# Mutational analysis of a minibinder against UPF0102 protein HUU16_20355

The target is UPF0102 protein HUU16_20355 from an Omnitrophica bacterium, or possibly one domain of it.

Target sequence: MVRRYLTGKGLAILEQNFHTPRGEIDLIARDEATLVFIEVKMRRGNAHGAPAEAVDGRKRRRMLLAALEYLSGFPDSCDCRFDVIALAVDPQGLARLDHFPNAFEATGEDLP

Starting binder sequence: MSEEDREFLELARLVARAYATAERRSESWESSVFRTIRKALTVFSIELEILPNVLRYRKNGKTVEISRRTGAIRILN

In silico complex, binder last:
């Protein structure tokens, strides 16, 4: 489901379940010149609006470490961003997908 | 060496590698690679001092220096 969603949006999937000794990233995709580091999480219920705060702080730290490792080995100059995809399953077993681009930067601030 | 010290050293090493890659590619300081580096330093409460020959990382009174030329690591207390 998530992979089909991403390819339908025109993203090329580069890695799935990228792991390092220090962290992991669920999906790495490319949107033209931008690398997209993606956290996939399950939501409980069908509530609207699970914002960036839904990313566990421990998971965010592990994603940052893995992203730094990936960028260290990436051959080209690139931009990057961090997205969250939230999956929910309703009582009938139907899946819903919410995509939150720039979820780490949803607070609206670059670091000082 | 404690587990916390090991984690600090591993993070410093990783940041130094990312920094060296970005410098080699002549990335601007405003690039997303350097923004990601700054994000990581903030999240882990690490001070980074960029000196001509070393990157100096400081946390909780502990200091690690990584040579910009050779990658050699020096632990200072």
């Amino acid at each position: 489901m998530v992979r089909r969603y991403l390819t339908g949006k025109g993203l090329a999937i580069l890695e799935q379940n990228f792991h390092t000794p220090r962290g992991e990233i669920d999906l790495i995709a490319r949107d033209e010149a931008t690398l997209v580091f993606i956290e996939v999480k399950m939501r409980r219920g069908n509530a609207h609006g699970a914002p960036a705060e839904a990313v566990d702080g421990r998971k965010r730290r592990r994603m940052l470490l893995a992203a730094l490792e990936y960028l260290s080995g990436f051959p080209d100059s690139c931009d990057c961003r961090f997205d969250v995809i939230a999956l929910a399953v309703d009582p009938q077993g139907l899946a819903r997908l919410d995509h939150f681009p720039n979820a780490f930067e949803a607070t609206g601030e670059d670091l000082p | 060496m404690s587990e916390e010290d090991r984690e600090f050293l591993e993070l410093a090493r990783l940041v130094a590698r990312a920094y060296a890659t970005a410098e080699r590619r002549s990335e601007s300081w405003e690039s997303s690679v350097f923004r990601t580096i700054r994000k990581a330093l903030t999240v882990f409460s690490i001070e980074l001092e960029i000196l001509p020959n070393v990157l100096r990382y400081r946390k909780n009174g502990k200091t690690v220096e990584i040579s910009r030329r050779t990658g050699a690591i020096r632990i200072l207390n």

All structures and binding effects described here are predicted by computation, and none has been measured.

## Step 1. T36W/K39N

Variant T36W/K39N shows a predicted loss in affinity against the template, the best design so far and at this point the starting binder. In the binder's second helix, T36 lies against target L68 and L71, and K39 against target L64. The variant cannot be placed reliably on the target. Tryptophan may crowd this hydrophobic patch, while asparagine offers L64 little nonpolar surface. Neither mutation is kept.

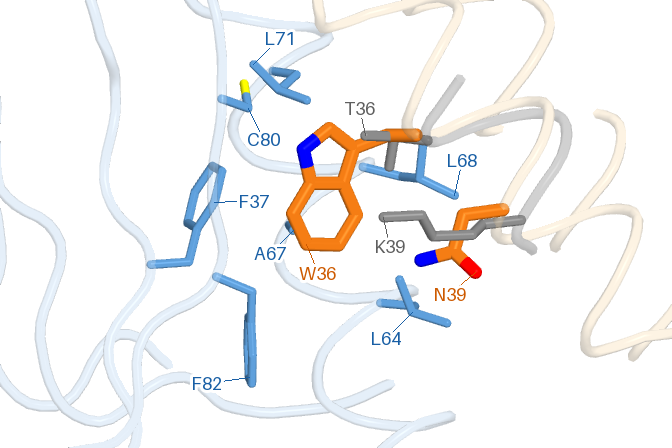
T36W/K39N near target L64, L68, L71 and F82, with old side chains in gray, new ones in orange and target residues in blue. The close-ups each come from a single predicted structure, whose polar contacts are dashed; the text follows the consensus of the predictions, so the two can differ.

## Step 2. I46Q

In the presence of I46Q, predicted binding appears diminished. Binder I46 sits in a loop and has no persistent contact with the target, yet the variant's binding mode becomes uncertain. The contacts do not explain this loss, and the mutation is dropped.

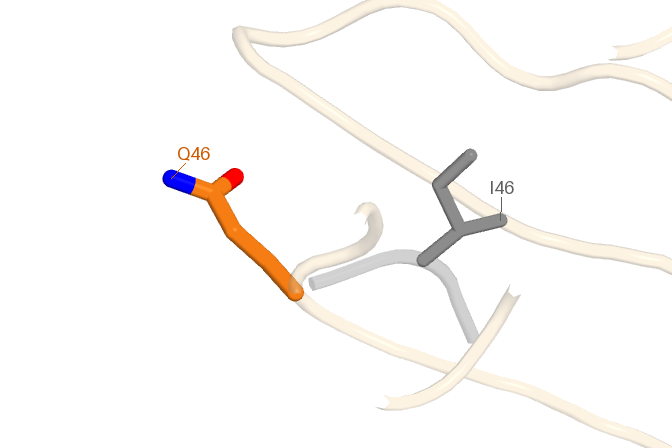
I46Q overlaid on the template's pose, with no target residue close enough to draw.

## Step 3. E10R/V43P

Relative to the template, E10R/V43P weakens the modelled association. Binder E10, in the first helix, grazes target R22, while V43, in the second, rests against target R61 and L64. No dependable complex emerges. Arginine would bring a like charge toward R22, and proline could disrupt the helix, so either may be responsible. The template stands.

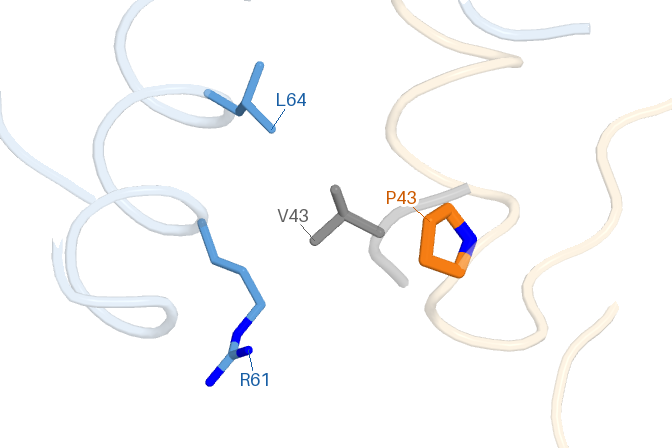
V43P overlaid on the template's pose, beside target R61 and L64.

## Step 4. R25M/T36F

Variant R25M/T36F gives a computed loss in affinity and is discarded. Binder R25, at the end of the first helix, hydrogen-bonds to the backbone of target F74 and D76, which the methionine side chain cannot do. Phenylalanine also puts a large ring where T36 meets target L68 and L71. The variant's placement is uncertain, so both explanations remain inferences.

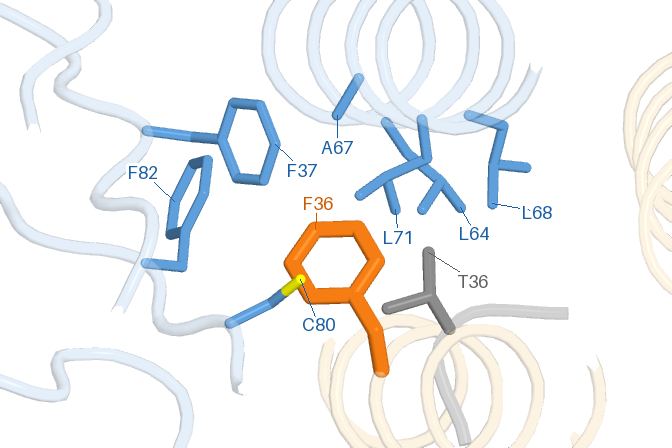
T36F among target L64, A67, L68, L71, C80 and F82.

## Step 5. L14V/T21E

With L14V/T21E, predicted binding appears reduced, and no well-defined complex forms. In the binder's first helix, L14 spans target L65, L68 and E69, and T21 hydrogen-bonds to the backbone of target S72. Valine may be too short to cover the leucines, and glutamate lacks threonine's hydroxyl donor. Both original residues stay.

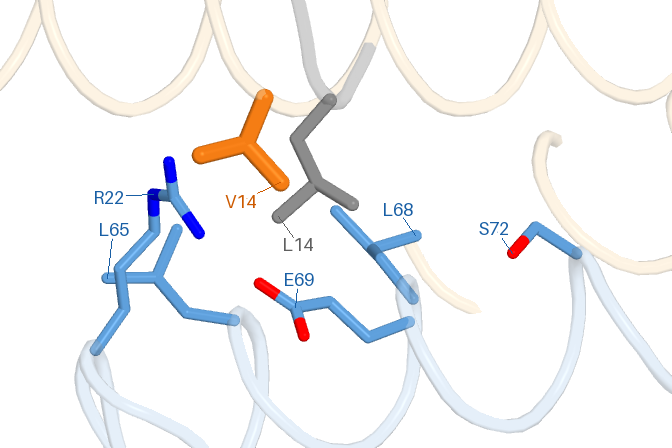
L14V beside target R22, L65, L68, E69 and S72.

## Step 6. R17A/R25M

Compared with the template, R17A/R25M is predicted to weaken the association. Binder R17, in the first helix, forms a salt bridge with target E69, although it also lies near the like charge of target R22. Alanine removes that bridge, and methionine again removes the hydrogen-bonding side chain at position 25. These polar anchors may help orient the helix, since the variant finds no convincing fit. It is set aside.

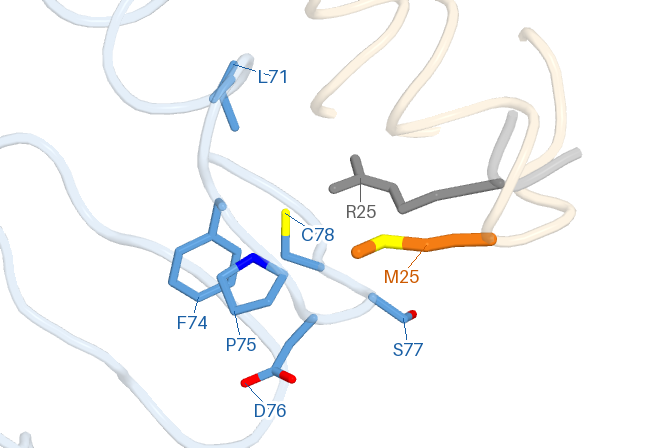
R25M beside target L71 and the loop from F74 to C78.

## Step 7. R25Y/K39I

Variant R25Y/K39I shows an expected loss in affinity and is not retained. Its position on the target is unresolved. Tyrosine can donate a hydrogen bond, but its rigid ring may misplace the hydroxyl relative to the backbone of target F74 and D76. The branched isoleucine may also fit poorly where the flexible K39 lies along target L64.

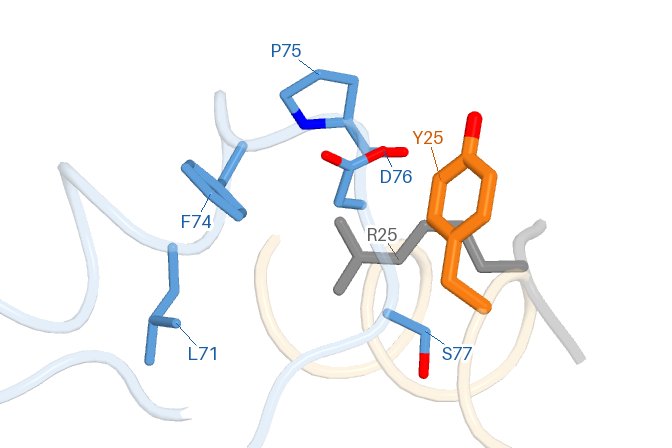
R25Y beside target L71, F74, P75, D76 and S77.

## Step 8. K39A/I66V

In the presence of K39A/I66V, predicted binding appears enhanced, and the variant becomes the template. Where binder K39 touched target L64, A39 meets target A106 and T107. Binder E27 also gains close contact with target S77, its hydrogen-bond partner. Position 66, in the binder's third strand, has no lasting target contact before or after.

A small side chain at position 39 may let the second helix settle near the target's A106 loop, consistent with the losses in variants carrying asparagine or isoleucine. An indirect contribution from I66V cannot be excluded.

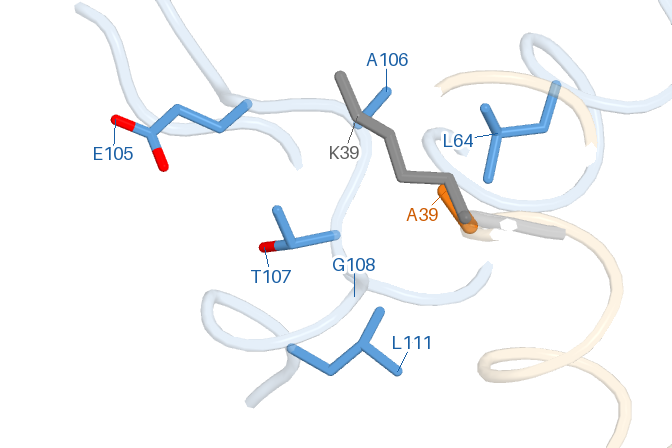
K39A near target L64, A106, T107 and L111.

## Step 9. R25H/V43A

Relative to the template, R25H/V43A greatly strengthens the modelled association. Binder R25 hydrogen-bonded to the backbone of target F74 and D76. H25 bonds instead to that of P75 and D76, and lies against P75, D76 and S77. At position 43, valine touched target R61, L64 and L111, whereas alanine touches only R61. Binder A18 and A40 both gain contact with target L68.

Histidine appears to suit the loop by combining a compact ring with hydrogen bonding, and the smaller A43 may allow the helices to close around L68. Their separate contributions are unknown, and both are carried forward.

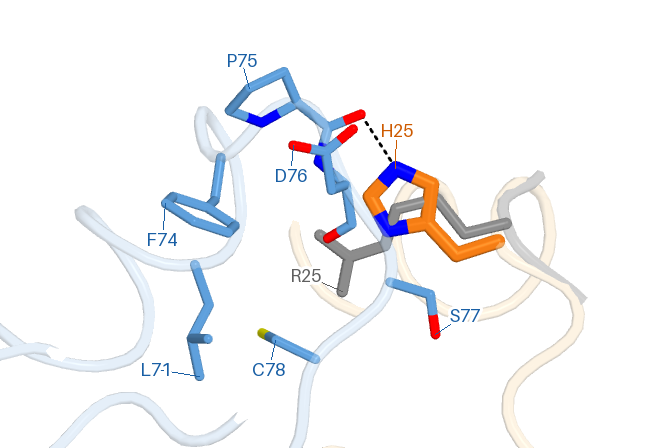
R25H beside target L71, F74, P75, D76, S77 and C78.

## Step 10. H25F/F44Y

Variant H25F/F44Y gives a large predicted loss in affinity and is discarded. Binder F25 still covers target P75, D76 and S77 but forms none of histidine's backbone hydrogen bonds. Y44, in the second helix, meets target R61 and L65 as F44 did. The missing bonds are a plausible cause, in line with the methionine variants, although the added hydroxyl at position 44 may also carry a cost.

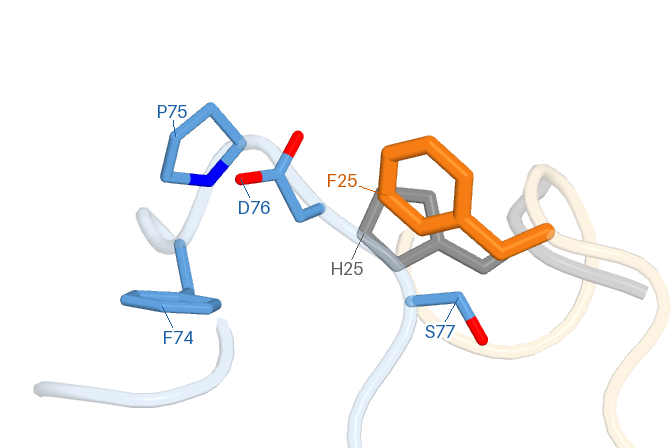
H25F beside target F74, P75, D76 and S77.

## Step 11. T36I

With T36I, computed binding appears diminished. Binder T36 touches target L68 and F82 in the template, and isoleucine extends this to C80 and A106, but binder A40 loses its contact with L68. The larger side chain may hold the helix off the surface, which would also fit the tryptophan and phenylalanine variants. Threonine stays, despite having fewer neighbours.

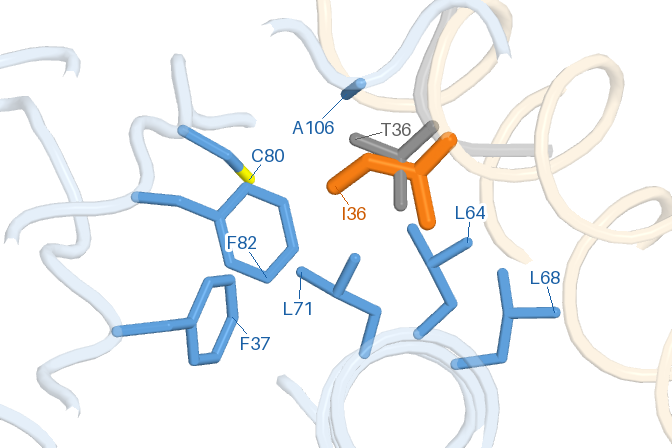
T36I among target L64, L68, L71, C80, F82 and A106.

## Step 12. F44V

Against the template, F44V is predicted to strengthen the association, and it is adopted. Binder V44 keeps the contacts that phenylalanine made with target R61 and L65, while binder T36 no longer touches target L68. The contacts alone do not account for the gain. A compact aliphatic group may simply sit more easily than a ring against this part of the target helix.

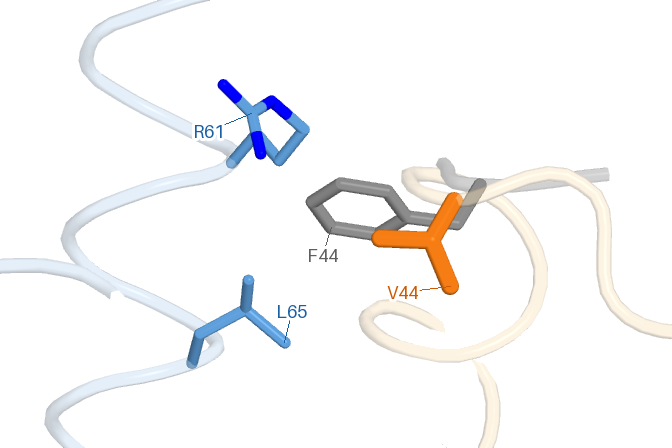
F44V beside target R61 and L65.

## Step 13. L14M/I37F

Variant L14M/I37F shows a large computed loss in affinity. Binder L14 contacts target R22, L65, L68 and E69, whereas M14 reaches only E69 and S72. In the binder's second helix, I37 merely brushes target L68, while F37 presses against L68 and L71.

The surrounding interface rearranges. Binder V15, A18 and V33 gain contacts with target L68, S72 and D79, respectively. However, binder L11 leaves target L65, A18 leaves L68, and the salt bridge from binder R17 to target E69 breaks. This suggests that the first helix shifts along the target. Neither mutation is kept.

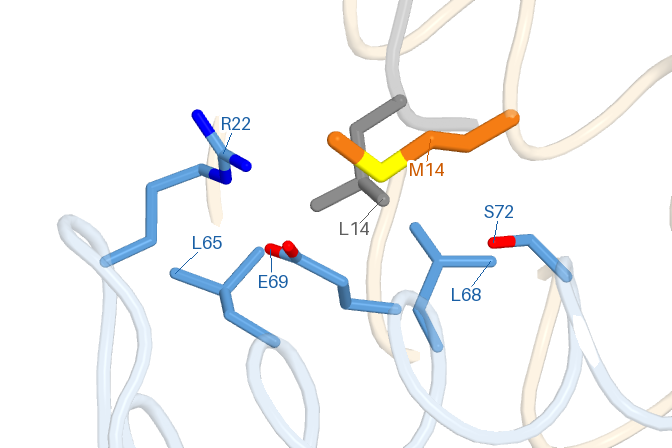
L14M beside target R22, L65, L68, E69 and S72.

## Step 14. L14Y

In the presence of L14Y, predicted binding appears sharply diminished. Binder Y14 touches target L68, E69 and S72 and hydrogen-bonds to E69, but gives up R22 and L65. Binder E7, V15 and R17 gain contacts with target R22, L68 and S72, respectively.

As in step 13, the R17 salt bridge is lost, along with the contacts of binder L11 with target L65 and binder A18 with target L68. Here one mutation is enough to cause these losses. Together with the valine and methionine variants, this suggests that leucine's shape holds the helix in register, and L14 is retained.

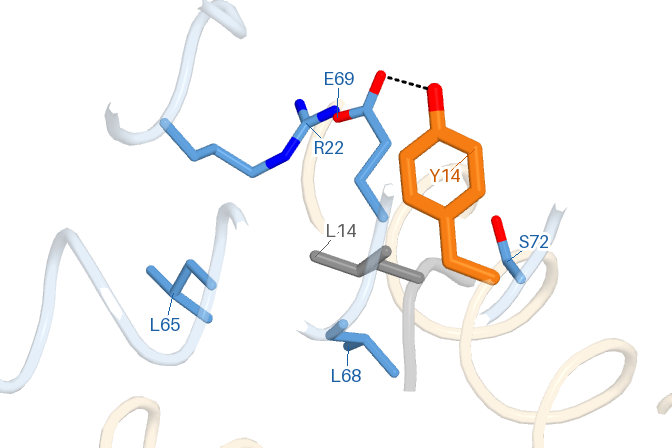
L14Y beside target R22, L65, L68, E69 and S72.

## Step 15. E27L/V44H

Relative to the template, E27L/V44H greatly weakens the modelled association and is dropped. Binder E27, in the loop between the first two helices, hydrogen-bonds to target S77 and the backbone of C78. Leucine loses these bonds and only skims C78. H44 still meets target R61 and L65, binder T36 regains target L68, and binder A39 loses target A106. The lost hydrogen bonds, a polar ring beside L65, or both may explain the result.

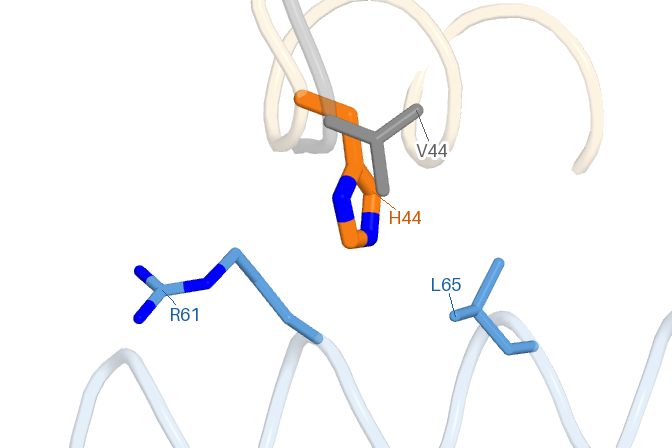
V44H beside target R61 and L65.

## Step 16. I73L

Variant I73L shows essentially no change in predicted affinity. Position 73 lies in the binder's fourth strand, where neither side chain engages the target consistently. A conservative exchange away from the interface appears to be tolerated, but the template keeps isoleucine.

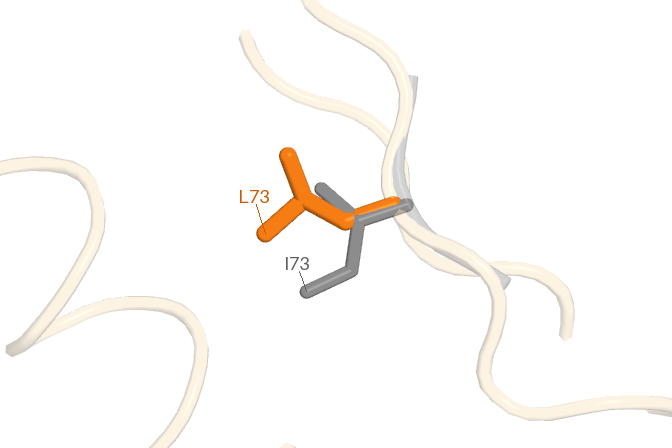
I73L, with no target residue close enough to draw.

## Step 17. R17K/V44P

With R17K/V44P, predicted binding appears greatly reduced, and no reliable binding mode remains. Lysine preserves the charge of binder R17 but may not reproduce the geometry of its salt bridge to target E69. Proline may distort the second helix where V44 meets target R61 and L65, echoing the V43P variant. The two effects cannot be separated, and the template is unchanged.

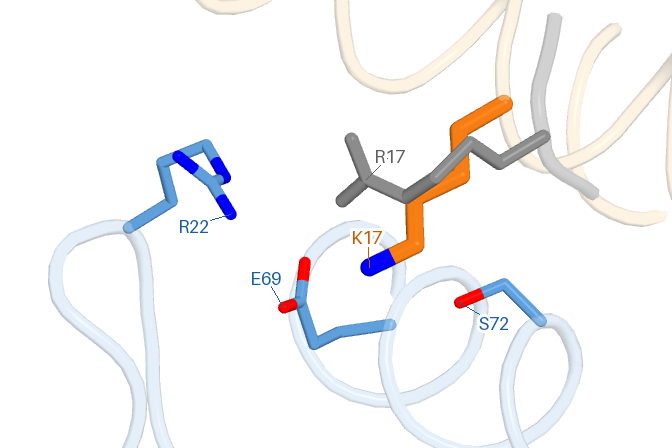
R17K near target R22, E69 and S72.

## Step 18. T42A/N53D

Compared with the template, T42A/N53D leaves the computed association about the same. Binder position 42 is in the second helix and position 53 in a loop, and neither holds a stable target contact before or after mutation. This probably explains the neutral result. Neither mutation is adopted.

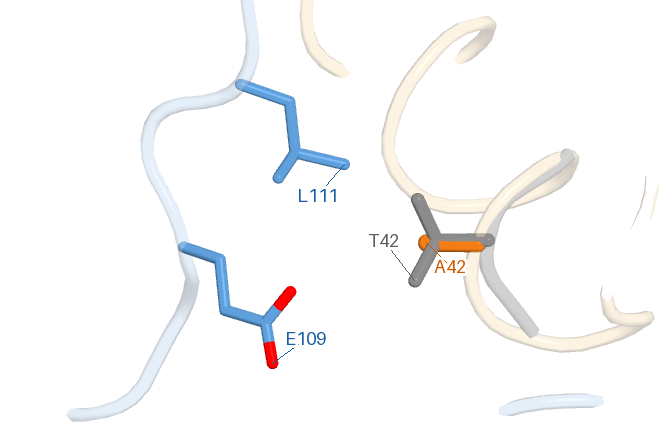
T42A near target E109 and L111.

## Final design and target preferences

The best design is the template from step 12, carrying R25H/K39A/V43A/F44V/I66V. It is predicted to bind far better than the starting binder, with a confidently modelled interface.

Final binder sequence: MSEEDREFLELARLVARAYATAERHSESWESSVFRTIRAALTAVSIELEILPNVLRYRKNGKTVEVSRRTGAIRILN

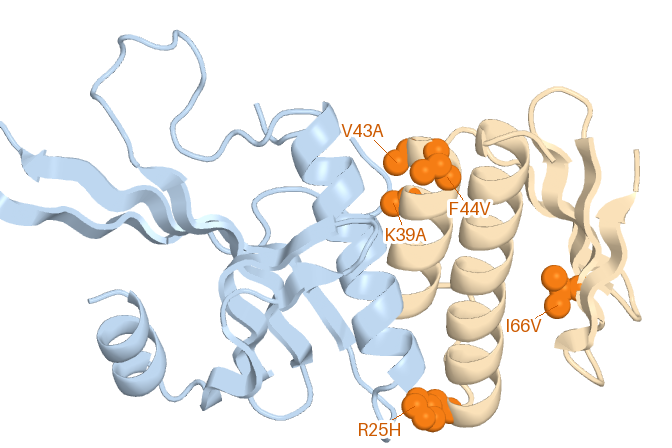
The final complex, with the target in pale blue, the binder in pale orange and side chains that differ from the start as orange spheres.

The predictions favor close hydrophobic contact with the target helix that carries L64, L65, L68 and L71. On the binder's first helix, leucine is preferred at position 14, supported by L11 against target L65 and A18 against target L68. On the second helix, modest side chains fare best: T36 against target F82, A39 against L64 and A106, A40 against L68, A43 against R61, and V44 against R61 and L65. Of the adopted mutations, only F44V shows its benefit in isolation.

The favored design surrounds this patch with polar anchors. Binder E10 and R17 form salt bridges with target R22 and E69, and binder T21 and S32 hydrogen-bond to the backbone of target S72 and C80. The target loop from P75 to C78 appears to need well-placed hydrogen-bonding side chains, supplied by binder H25 and E27.

The predictions argue against enlarging position 36, replacing L14 or I46, or placing rings at position 44. They also disfavor variants with proline in the second helix or nonpolar residues at positions 17, 25 or 27, although those mutations appear only in combinations. Added contacts are not expected to help when they come at the cost of the close fit around target L65 and L68.